# A nanobody against the helical face of a fungal dehydratase

This site asks a binder to cover exposed nonpolar side chains while accommodating the charged and polar groups interspersed among them. It is a mostly helical surface on 4a-hydroxytetrahydrobiopterin dehydratase from Dothideomycetes, where leucine, methionine and phenylalanine lie beside serine, lysine, arginine and glutamate.

Target sequence: MQPKIATGEDENKVKSELEELVSSGWQLDKNEVQVAKTYHLASYRNVKFLSLEIMSRSQLKNHHPVLTTTVSSVTVHWTTHNPPGLTEKDTLMAKYCDNVAEIIGTVDPEESKKCGSAQSQI

Starting nanobody (VHH) sequence: QVQLQESGGGTVQPGGSLKLSCSAAPELTGIDTVAGWFRQAPGQEREFVAGILWEDGSTYYADSVKGRFTISRDNAMNAVYLQMNSVKAEDTAVYYCAALLFVNVRGQTVLYLYWGQGTQVTVSS

Residues are numbered sequentially along each chain, without an antibody numbering scheme. The nanobody uses all three CDR loops and part of its framework to meet the target, mainly along the stretch from R45 to K61. Each candidate makes one replacement in the working design, the best sequence so far, and is compared with it. Every structure, and every gain, loss or lack of change, is estimated by computation rather than measured.

## CDR3 and CDR1 against the helix

The first candidate, L100E in CDR3, is predicted to destabilize the complex severely. Binder L100 rests against target S51, L52 and M55, whereas the glutamate variant cannot be placed reliably on the target. A likely reason is the cost of taking a carboxylate out of water and setting it against a largely nonpolar patch.

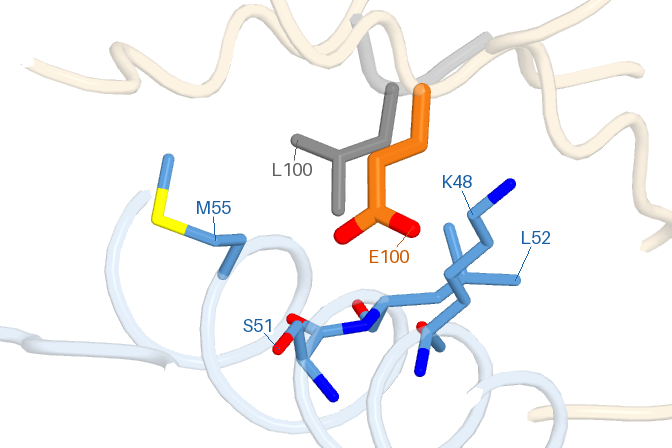
L100E is shown with the old side chain in gray, the new one in orange, and target K48, S51, L52 and M55 in blue. Here and below, any dashes link polar atoms that lie close in one sampled model; the discussion ignores those that don't recur across predictions.

I31Y, in CDR1, brings a predicted gain and enters the working design. The isoleucine only grazes target K48, and the tyrosine has no consistent target contact, so its own contacts do not explain the result. The neighboring binder residue D32 acquires a hydrogen bond to target Y44, which suggests an indirect effect on how the loop sits.

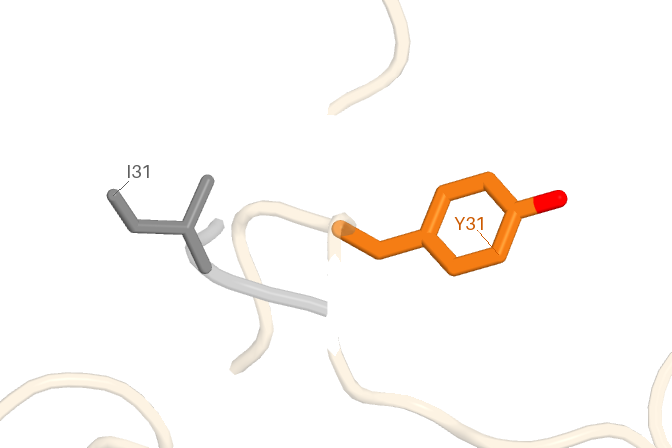
I31Y is shown with the old binder laid onto the new pose and no target residue near enough to draw.

For D32F, next door, the predicted effect is strongly negative. The aspartate forms a salt bridge with target K48 as well as the hydrogen bond to target Y44, and a phenyl ring can supply neither. The variant has no dependable binding pose, consistent with these polar contacts helping to position CDR1.

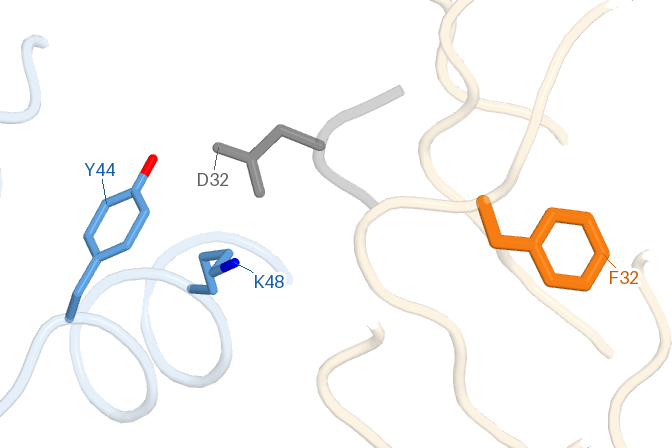
The D32F variant is laid onto the earlier design's pose, beside target Y44 and K48.

## CDR2 and the neighboring part of CDR3

T59D, in CDR2, is predicted to stabilize the complex and is carried forward with I31Y. The threonine makes only glancing contact with target R45 and F49, while the aspartate hydrogen-bonds to R45 through its own backbone. No salt bridge appears, so the benefit may come from a local shift of the main chain or a longer-range attraction to the arginine.

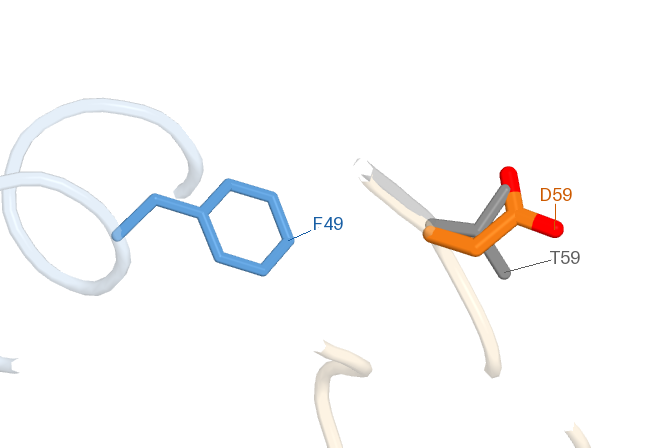
T59D is shown near target F49.

Y60V gives a predicted loss. The binder's tyrosine reaches both F49 and I104 of the target, but valine retains only F49. The shorter side chain is still nonpolar, so the problem is probably its lack of reach.

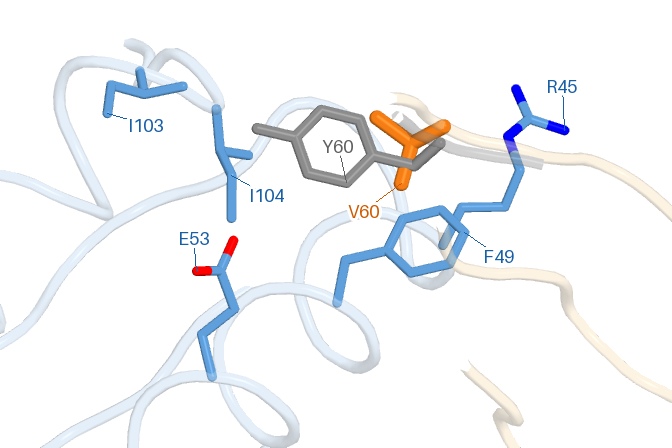
Y60V is shown with target R45, F49, E53, I103 and I104.

The predicted effect of L53Q, also in CDR2, is neutral, and the working design keeps leucine. That leucine lies against target R45, K48 and F49. Glutamine stays on R45 and K48 and adds a hydrogen bond to K48, but gives up F49, while binder D59 loses its backbone bond to target R45. The new polar contact may roughly repay what is lost.

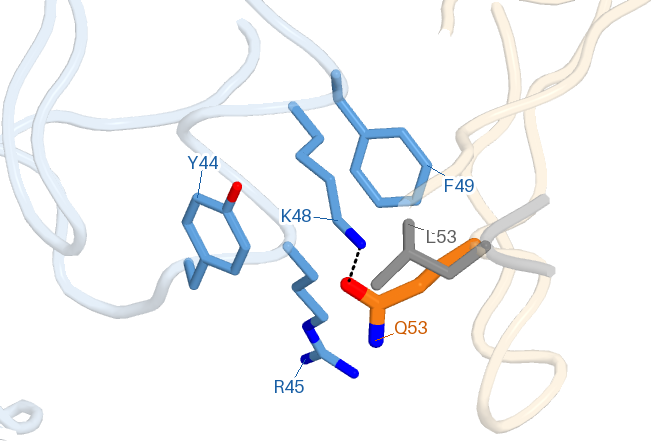
L53Q is shown among target Y44, R45, K48 and F49.

Back in CDR3, L100Y produces a large predicted loss. Tyrosine touches target S51, L52 and M55 just as leucine does, so the contacts alone offer no explanation. The space may suit a branched aliphatic side chain better than a long, rigid ring ending in a hydroxyl.

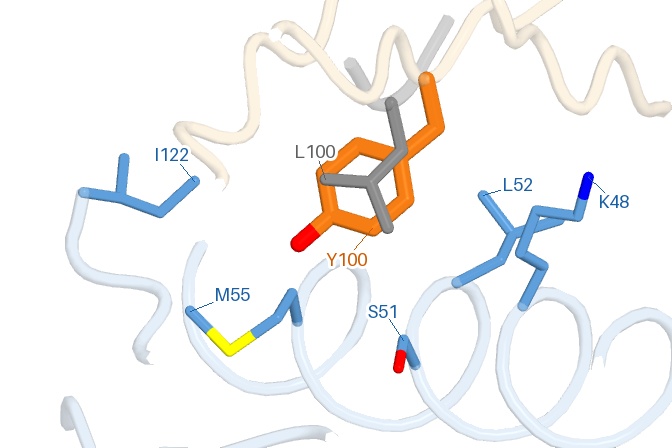
L100Y is shown with target K48, S51, L52, M55 and I122.

S58W, in CDR2, leaves predicted stability about the same and is not retained. Serine contacts target R45, and tryptophan extends that contact to target F49. Elsewhere in the binder, D56 gains a salt bridge with target R45 while D59 loses its backbone bond to it. There appears to be room for bulk here, but no net reward for it.

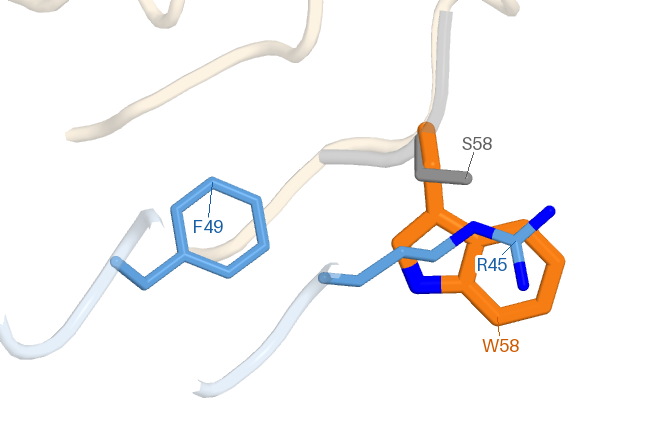
S58W is shown beside target R45 and F49.

E55T makes no appreciable predicted difference, so glutamate stays. Although binder E55 forms a salt bridge with target K48 in the starting design, it only brushes that lysine in the working design, as does threonine. There seems to be little interaction left to lose.

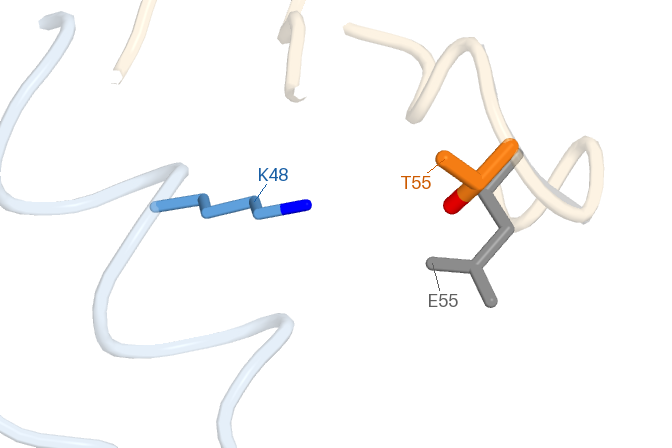
E55T is shown near target K48.

D59E is predicted to destabilize the complex. The backbone hydrogen bond to target R45 disappears, leaving only a faint contact with target F49. Both side chains are acidic, which points to geometry rather than charge alone as aspartate's advantage. The missing bond may not be the whole explanation, since the neutral L53Q and S58W candidates also lack it.

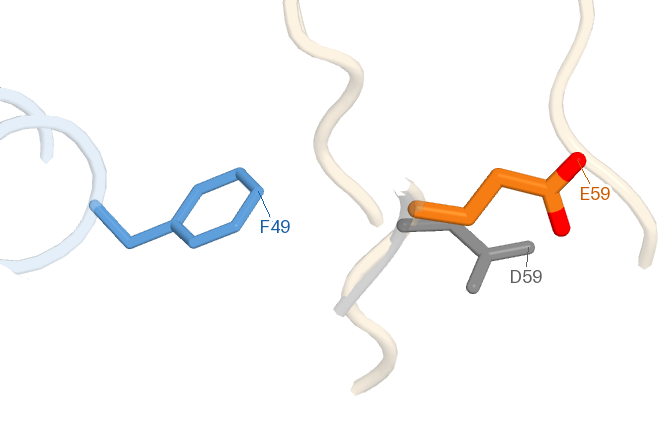
D59E is shown near target F49.

## CDR3 along the helix

L113R has a strongly negative predicted effect. Binder L113 lies across target M55, S56 and Q59. Arginine keeps M55 and Q59, loses S56, and forms hydrogen bonds to the target's M55 backbone, Q59 and H64. These bonds apparently fail to compensate for placing a charged group, which is well solvated in water, where a nonpolar one sat.

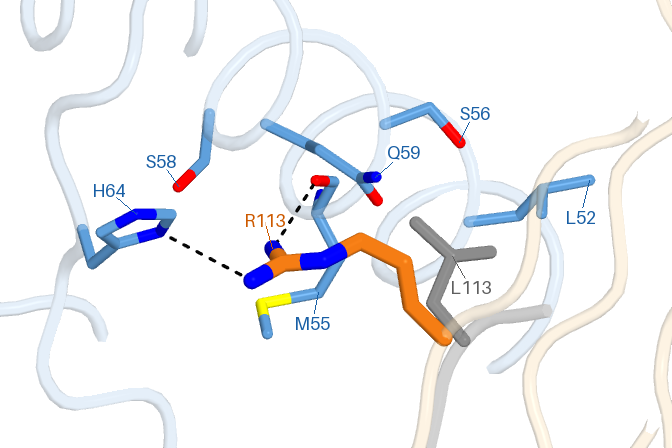
L113R is shown with target L52, M55, S56, S58, Q59 and H64.

A large predicted loss follows from L100S. In place of leucine's contacts with target S51, L52 and M55, the variant has no reliably modelled position on the target. Serine is small, polar and uncharged, so the result suggests that this position needs nonpolar volume as well as an absence of charge.

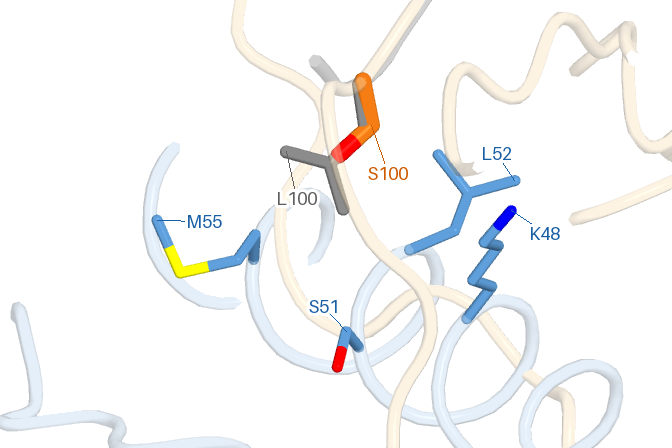
The L100S variant is laid onto the earlier design's pose, with target K48, S51, L52 and M55.

F102A is predicted to destabilize the complex greatly. The binder's phenylalanine covers target K48 and S51, whereas alanine scarcely reaches K48. Lysine has a long hydrocarbon stem that can rest against a ring, and removing that kind of cover plausibly accounts for the loss.

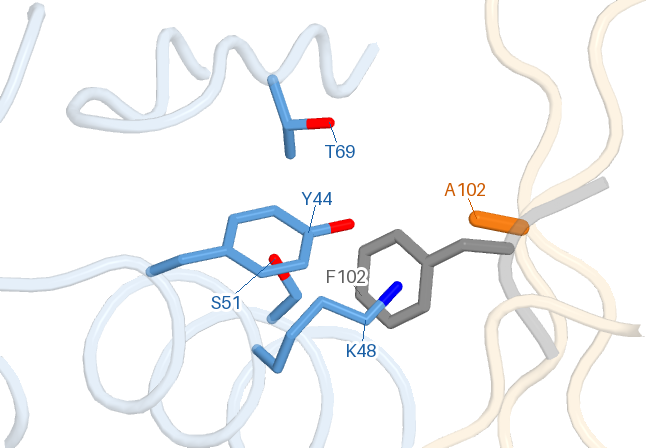
F102A is shown with target Y44, K48, S51 and T69.

L100E, now made in the design carrying I31Y+T59D, again gives a large predicted loss. This time a pose is available, with glutamate touching target S51 and L52 and hydrogen-bonding to the L52 backbone. Leucine's contact with target M55 is gone, and binder V34 loses target L52. The carboxylate thus seems to disturb nonpolar contacts beyond its own position.

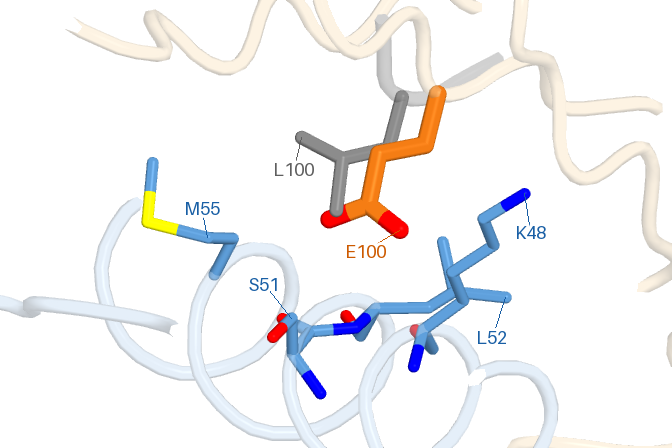
L100E is shown among target K48, S51, L52 and M55.

## CDR1 and CDR2 around target R45 and F49

For V34P, in CDR1, the predicted effect is sharply negative. Valine meets target K48, F49 and L52, and proline misses F49. Binder Y60 gains a hydrogen bond to target E53, while binder D59 loses its backbone bond to target R45. Proline restricts the main chain and lacks an amide hydrogen, so altered backbone geometry may add to the cost.

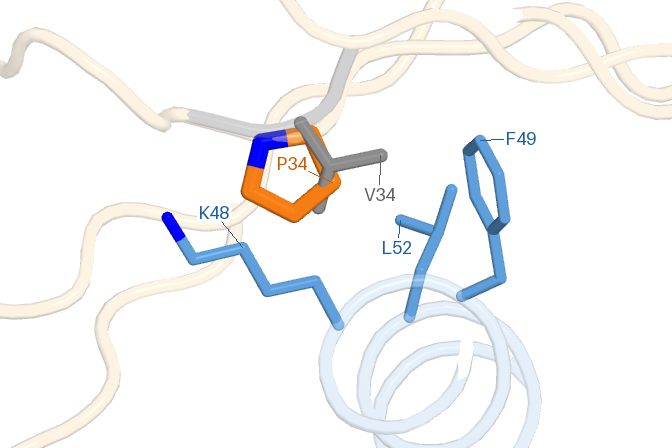
V34P is shown with target K48, F49 and L52.

S58R is predicted to destabilize the complex substantially. Like serine, arginine touches target R45, but it also brings a positive charge close to that residue. Again binder Y60 gains a hydrogen bond to target E53, and binder D59 loses its bond to R45. Since bulky tryptophan is tolerated here despite losing the same bond, charge repulsion is a likelier cause than size.

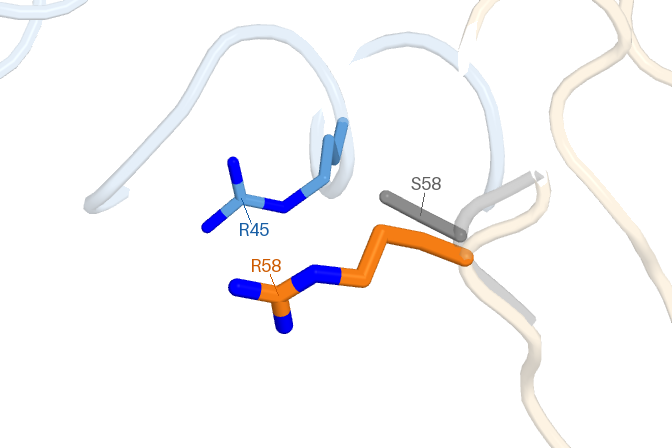
S58R is shown beside target R45.

## The flanks of CDR3

L113F yields a predicted gain and joins the working design. Phenylalanine preserves leucine's contacts with target M55, S56 and Q59 and also reaches target L52, while binder framework residue W115 gains contact with target L60. Set against the arginine result, this suggests that extra size helps here when it adds nonpolar coverage.

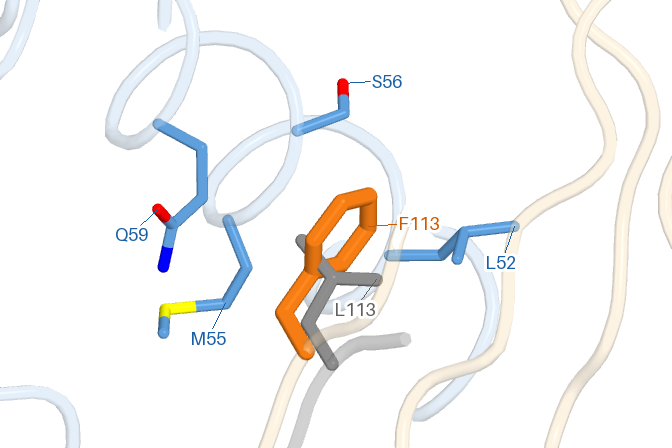
L113F is shown with target L52, M55, S56 and Q59.

The predicted effect of F102D is negative. In the working design the ring contacts target K48, S51 and T69. Aspartate exchanges these contacts for a salt bridge with K48, and binder D32 adds a backbone hydrogen bond to the same lysine. The polar interactions seem to replace only part of what the ring provides, which agrees with the alanine result in favoring a large side chain.

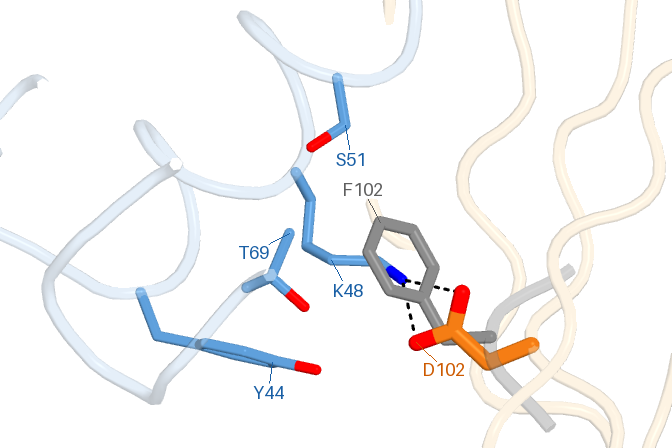
F102D is shown with target Y44, K48, S51 and T69.

## The whole interface

The best design is I31Y+T59D+L113F, a large predicted gain over the starting nanobody.

Final sequence: QVQLQESGGGTVQPGGSLKLSCSAAPELTGYDTVAGWFRQAPGQEREFVAGILWEDGSDYYADSVKGRFTISRDNAMNAVYLQMNSVKAEDTAVYYCAALLFVNVRGQTVLYFYWGQGTQVTVSS

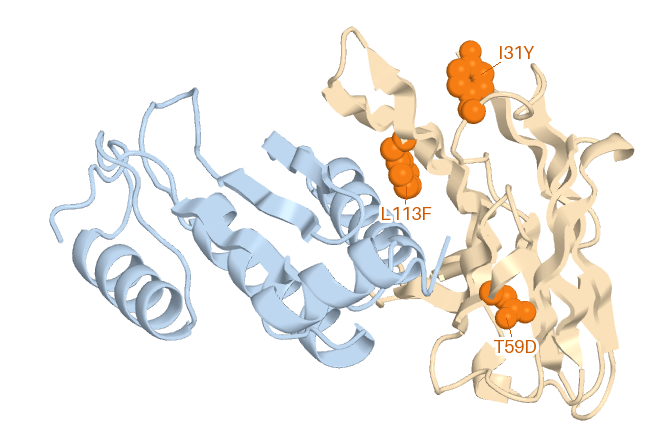
The final complex is shown with the target in pale blue, the binder in pale orange, and the side chains that differ from the start as orange spheres.

The final interface is modelled with confidence. Beyond the loops, binder framework residues F38, F48 and W115 together cover target L52, E53, S56 and L60. Binder E45 forms a salt bridge with target K61, and the backbone of binder R46 bonds to target R57. These framework positions are untested. Neither Y31 nor D59 of the binder has a steady target contact in the final model, so their benefits may be indirect.

The predictions favor a nonpolar center over target S51, L52 and M55, with leucine at binder position 100 and phenylalanine at both 102 and 113. Around it, they favor aspartate at binder position 32 for target Y44 and K48, valine at 34 for target K48, F49 and L52, and tyrosine at 60 to span target F49 and I104. Tyrosine at 31 and aspartate at 59 are preferred in supporting roles, while binder positions 53, 55 and 58 tolerate glutamine, threonine and tryptophan, respectively.

The predictions argue against acidic, small polar or tyrosine side chains at binder position 100, removal of the ring at 60 or 102, and arginine at 113 or at 58, beside target R45. They also disfavor phenylalanine at 32, proline at 34 and glutamate at 59. Across the CDR3 positions tested, they favor well-fitted nonpolar contact over new hydrogen bonds or salt bridges made at its expense.